Interviewer: Our starting design is a minibinder of 84 residues, and its target is a DUF2795 domain-containing protein from Methanomicrobiales.

The target sequence is: MKAGEIEEKETGTTAGLTVRHLSAADLQVNLKGIDYPAGRQDLIDQARKNGASEDVITAIEGFSDRTYHSAADVSTEFGKVR

The starting binder is: SPELDRTVREHERIVERGEDPIPIARRLVRRARGLSPDTRRRARLIRERMERYRRTSDPEARARILSDIRILAGFLLHAIREEQ

Computed backbone of the complex, before any changes:
Amino acid sequence: MKAGEIEEKETGTTAGLTVRHLSAADLQVNLKGIDYPAGRQDLIDQARKNGASEDVITAIEGFSDRTYHSAADVSTEFGKVR
Amino acid sequence: SPELDRTVREHERIVERGEDPIPIARRLVRRARGLSPDTRRRARLIRERMERYRRTSDPEARARILSDIRILAGFLLHAIREEQ
Repeated sequence: MKAGEIEEKETGTTAGLTVRHLSAADLQVNLKGIDYPAGRQDLIDQARKNGASEDVITAIEGFSDRTYHSAADVSTEFGKVR
Repeated sequence: SPELDRTVREHERIVERGEDPIPIARRLVRRARGLSPDTRRRARLIRERMERYRRTSDPEARARILSDIRILAGFLLHAIREEQ
């Protein structure tokens, strides 16, 4: 059973229009256990394994399609666009 | 580029206020034409979301798709700026 289920919006009346901010710290927690060098898909796979939110997954989908060599390399990529 | 700087601020307002990202996303996707393959891939991610949005009627699912577009538009905008 996977979360893809629609959440009730009555609890998110204000949040329904609020865009969540992603932090570099949140990103690194979601990539715990990754082995570098890693491609963009490897980052996505690790983040999903760690239970990352859809916002985190979507952000990584937006990363440049290249090899990432370290956590710092990933954080730099994320910092280019927040 | 002054045009891109204004577009960055427009995107920031859309993200902060939860406004409709479709108009800016459509413009960015057009600007990605003729740029690098990776920039066109990023544009394709947005185009696919916009197509899904048109076919989706569930309000919560629609809101999630717009949230995706706001995020992906930021990455596409950055990619376009890097190629300028």

How does the binder sit?

Designer: Its third and fourth helices face the target. On helix 4, I71 rests against target D55, T58 and A59, L72 against T58, and F75 against A59, G62, F63 and V81. On helix 3, D38, R41 and R42 hydrogen-bond to the target backbone between E61 and D65, where a helix runs into a loop. Binder R42, R49 and E82 form salt bridges with target E77, E61 and K80, respectively. All structures and outcomes here are computed predictions, untested by experiment.

Interviewer: What does R64→Y do on binder helix 4?

Designer: It is predicted to be severely damaging. The arginine only grazes target E54, yet the tyrosine mutant has no reliable placement on the target. That faint contact hardly explains the result, though losing a positive charge near an acidic surface may matter.

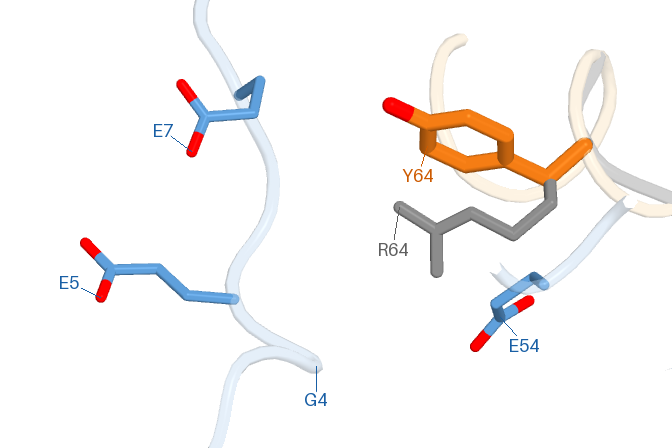
R64→Y overlaid on the earlier pose, with the old side chain gray, the new one orange, and target G4, E5, E7 and E54 blue. Only one of the repeated predictions is pictured each time, with dashes for its possible hydrogen bonds; the description keeps to bonds found in a majority of the models.

Interviewer: And A73→V, on the same helix?

Designer: This replacement is predicted to be damaging. Neither residue makes lasting contact with the target, and binder D38 is no longer close to the like charge of target D65. The contacts leave the setback unexplained.

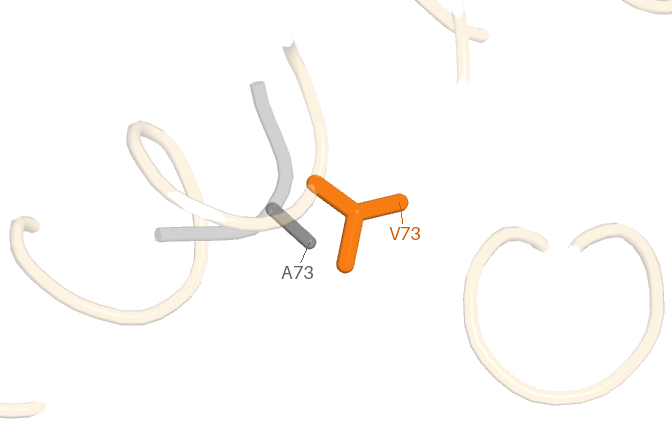
A73→V, with no target residue near enough to draw.

Interviewer: How does R42→D fare on helix 3?

Designer: It is predicted to be very damaging. Arginine bonds to the backbone of target G62, leans on S64 and pairs with E77, while the mutant finds no convincing pose. Aspartate is probably too short for those contacts and may repel E77.

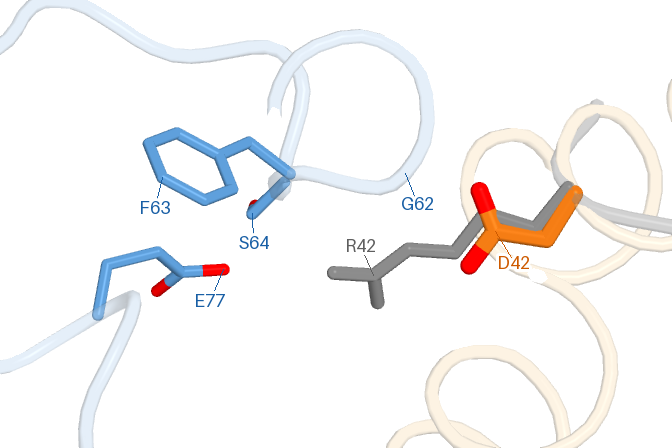
R42→D overlaid on the earlier pose, with target G62, F63, S64 and E77.

Interviewer: What about L72→I on helix 4?

Designer: That is predicted to be advantageous, and this mutant becomes the best design so far. Both side chains lie against target T58, but the binder shifts. Its V15 now meets target R20, and its R42 gains a hydrogen bond to target S64 while losing the salt bridge to E77. Isoleucine branches nearer the backbone, which may seat the helix more snugly.

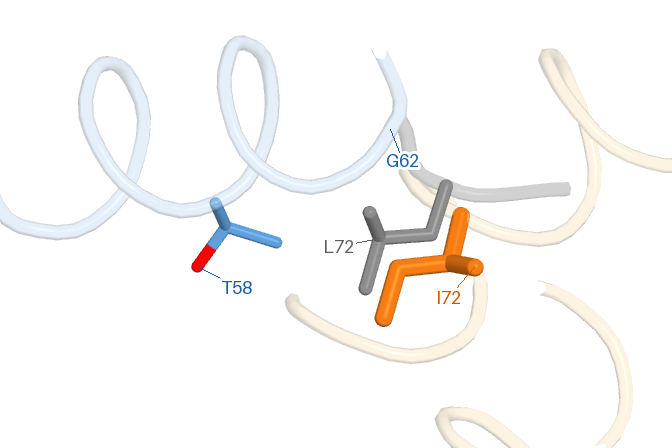
L72→I beside target T58 and G62.

Interviewer: With I72 carried forward, what happens with D38→S on helix 3?

Designer: The change is predicted to be strongly damaging. Aspartate touches target D65 and bonds to its backbone despite their shared charge. With serine, the binder's placement becomes uncertain. The fit against this loop may outweigh any repulsion.

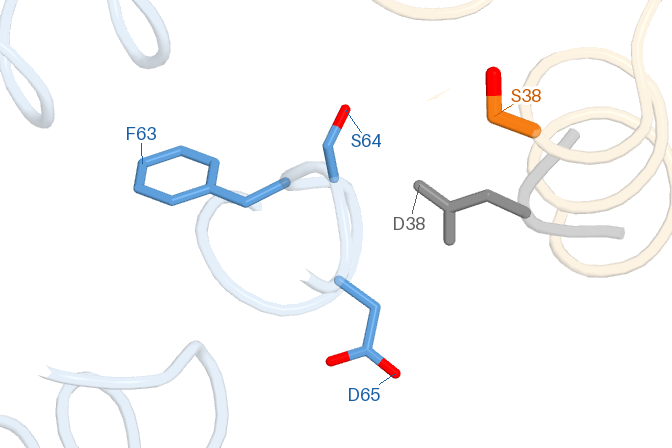
D38→S with target F63, S64 and D65.

Interviewer: And I71→N on helix 4?

Designer: It is predicted to be highly damaging. Isoleucine nestles among target V19, D55, T58 and A59, whereas asparagine yields no dependable pose. Burying a polar amide on this largely nonpolar patch probably costs favorable interactions with water.

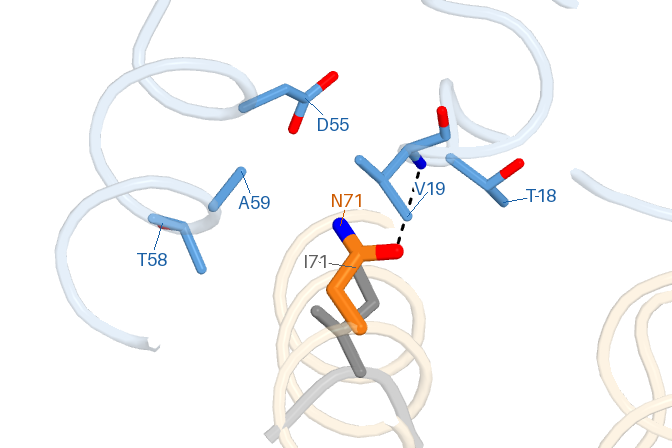
I71→N with target T18, V19, D55, T58 and A59.

Interviewer: What comes of R41→Y on helix 3?

Designer: Tyrosine is predicted to be damaging. Arginine bonds to the backbone of target E61 and F63, although it sits near the positive target R40. Tyrosine lies against R40 and keeps the E61 bond, but loses the one to F63. Binder D38 also trades its contacts with target D65 for a bond to S64, suggesting a poorer hold on the loop.

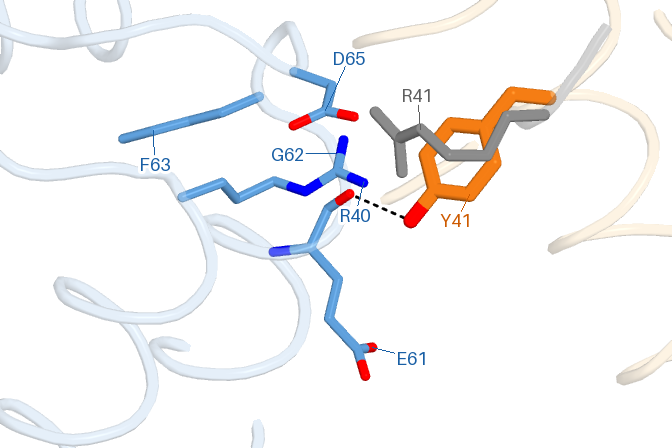
R41→Y with target R40, E61, G62, F63 and D65.

Interviewer: How about R64→W?

Designer: This mutant is predicted to be severely damaging to the interface. In the best design so far, binder R64 forms a salt bridge with target D55. A bulky, neutral tryptophan cannot supply that pairing, which may be why no trustworthy pose emerges.

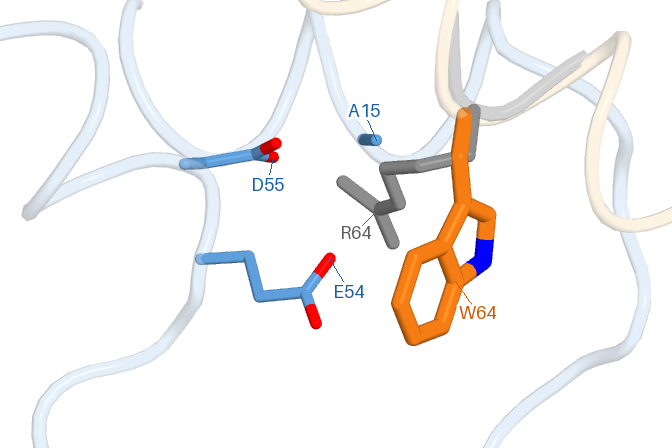
R64→W overlaid on the earlier pose, with target A15, E54 and D55.

Interviewer: What does E60→A do on helix 4?

Designer: It is predicted to be tolerated, leaving the design about level. Neither glutamate nor alanine engages the target consistently, so there seems little to lose or gain. E60 stays.

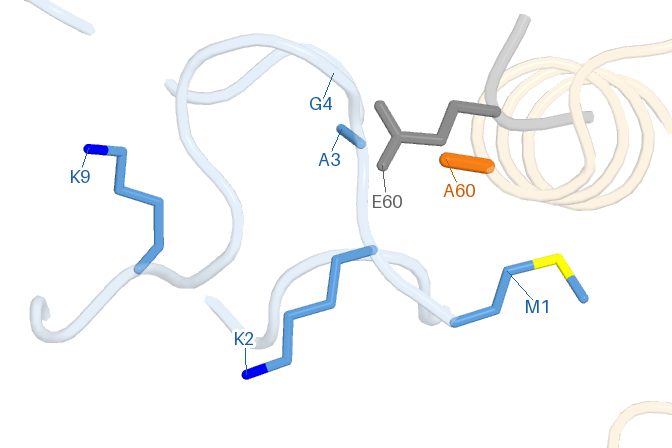
E60→A with target M1, K2, A3, G4 and K9.

Interviewer: And R41→Q?

Designer: Glutamine is predicted to be very damaging. The bonds to the backbone of target E61 and F63 disappear with nothing stable in their place, and binder D38 loses hold of target D65. Tyrosine retains part of that bonding and suffers less, so reaching the backbone appears important.

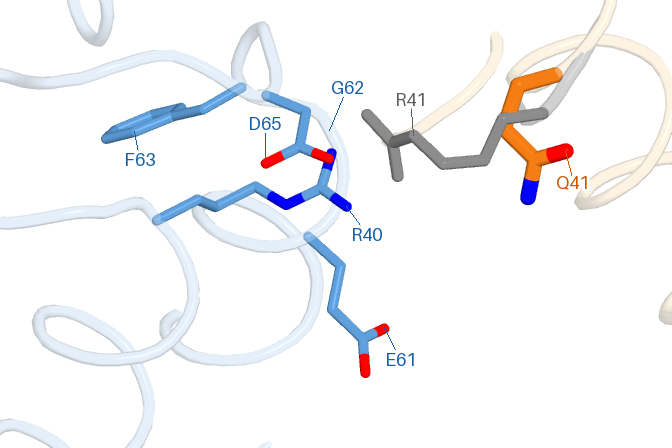
R41→Q with target R40, E61, G62, F63 and D65.

Interviewer: How does R64→K compare?

Designer: It is predicted to be tolerated, with essentially no change. Lysine preserves the salt bridge with target D55. Taken with the aromatic replacements, this suggests that the position needs a flexible, positive side chain. The design keeps R64.

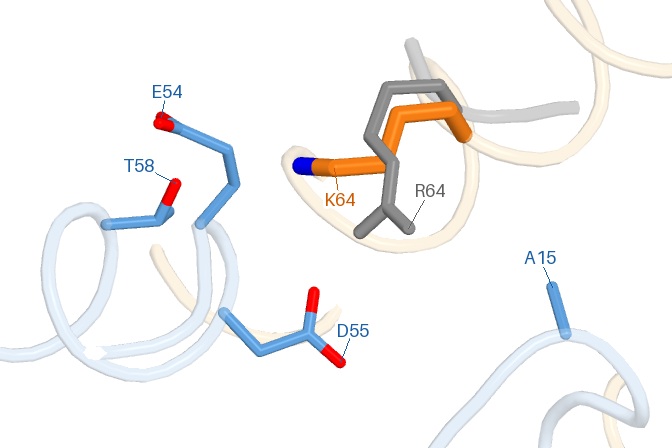
R64→K with target A15, E54, D55 and T58.

Interviewer: What about G74→A on helix 4?

Designer: Alanine is predicted to be advantageous. Glycine merely brushes target V81, while the added methyl group settles against it. That probably fills a small gap, and alanine also favors a helix more than glycine does. A74 joins I72 in the best design so far.

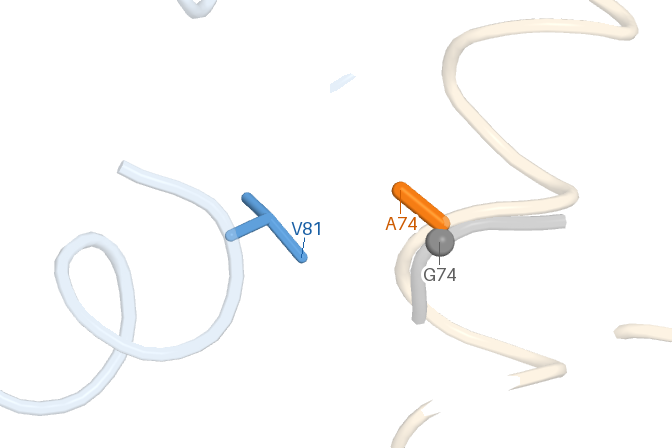
G74→A beside target V81.

Interviewer: What follows from I72→D?

Designer: That replacement is predicted to be strongly damaging. Isoleucine covers target T58, but with aspartate the binder has no well-defined position. A charged group is probably costly to bury there.

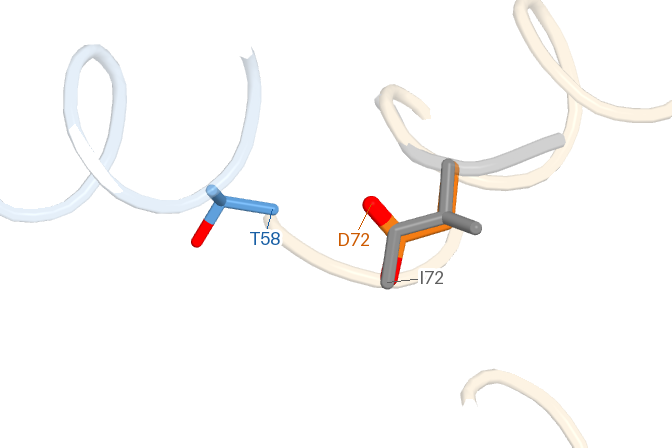
I72→D overlaid on the earlier pose, with target T58.

Interviewer: And D68→R, also on helix 4?

Designer: The reversal is predicted to be tolerated, with no clear gain. Aspartate touches and hydrogen-bonds to target T58, close to the negative D55. Arginine forms salt bridges with target E10 and D55 and lies along E54 and T58, but gives up the hydrogen bond. These changes may offset each other, and D68 stays.

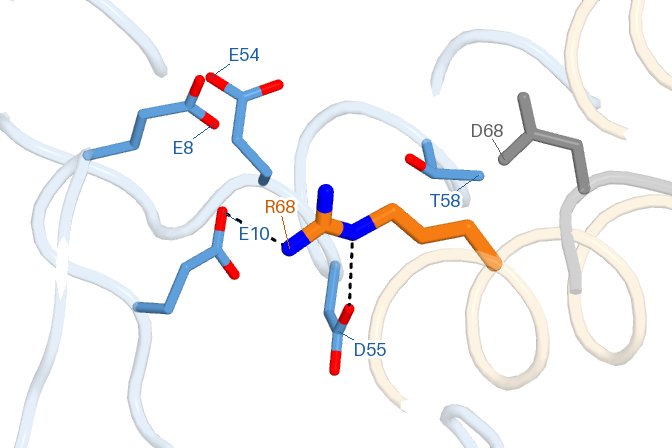
D68→R with target E8, E10, E54, D55 and T58.

Interviewer: What does E60→A do now that A74 is present?

Designer: Again it is predicted to be tolerated and about neutral. Neither residue holds a target contact, and although binder I71 now also touches target G16, the replacement is not carried forward.

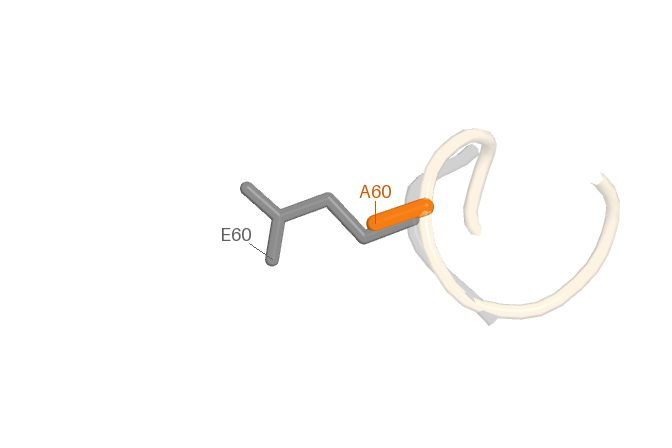
E60→A, with no target residue close enough to show.

Interviewer: How does I72→M fare?

Designer: It is predicted to be highly damaging. Methionine still meets target T58, and binder H78 gains a bond to the backbone of target K80. However, binder D38 loses its contact with target S64 and its bond to D65. Given the leucine and aspartate results, this position seems to need isoleucine's shape as well as its nonpolar character.

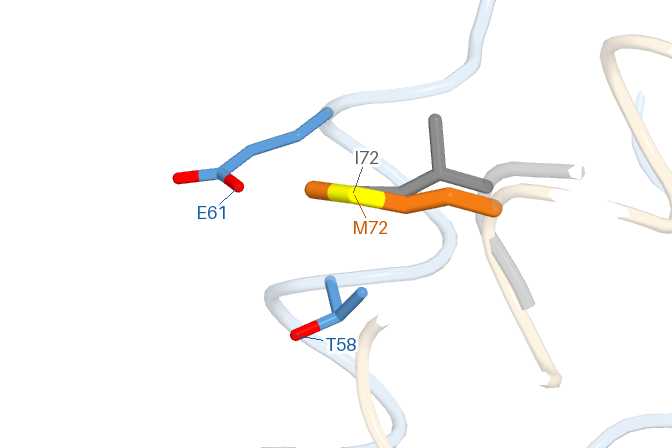
I72→M with target T58 and E61.

Interviewer: And I71→L?

Designer: Leucine is predicted to be damaging. It retains isoleucine's contacts with target V19, T58 and A59 but loses D55. It does less harm than asparagine, suggesting that a nonpolar side chain matters most and that branching refines the fit. I71 stays.

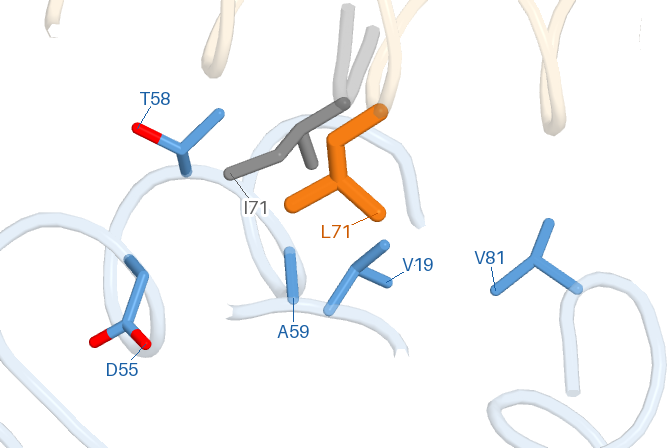
I71→L with target V19, D55, T58, A59 and V81.

Interviewer: Which design is best overall?

Designer: The one carrying L72→I and G74→A, which is predicted to be far better than the start and has a confidently modelled interface.

Its sequence is: SPELDRTVREHERIVERGEDPIPIARRLVRRARGLSPDTRRRARLIRERMERYRRTSDPEARARILSDIRIIAAFLLHAIREEQ

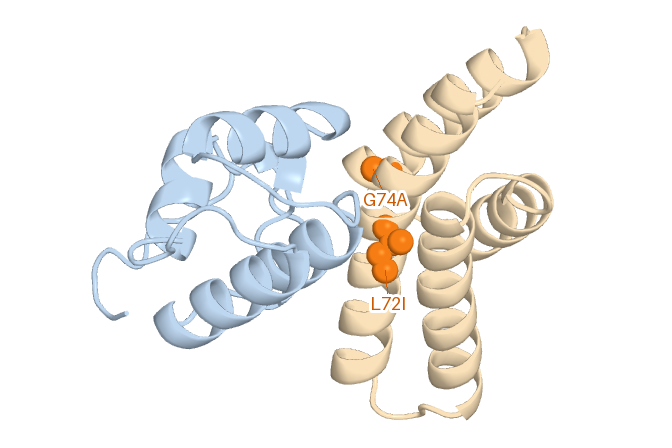
The whole final complex, with the target pale blue, the binder pale orange, and the side chains from L72→I and G74→A as orange spheres.

Interviewer: What does this target want from a binder?

Designer: The predictions favor a closely fitted nonpolar face on helix 4: isoleucine at 71 against target V19, D55, T58 and A59, isoleucine at 72 against T58, and alanine at 74 against V81. They also favor arginine or lysine at binder position 64, near the target's acidic E54 and D55. On helix 3, they favor D38, R41 and R42, which bond to the target backbone from E61 to D65. Binder F75 sits on the target's nonpolar patch, and L45 and R49 meet target E61, though no mutant tests their importance.

Binder position 60 accepts alanine and 68 accepts arginine, without benefit. The predictions argue against aromatic residues at 64, polar or charged residues at 71 and 72, valine at 73, and replacements that sacrifice the backbone bonds of helix 3. Even similar nonpolar side chains at 71 and 72 fare worse, so shape appears to matter alongside chemistry.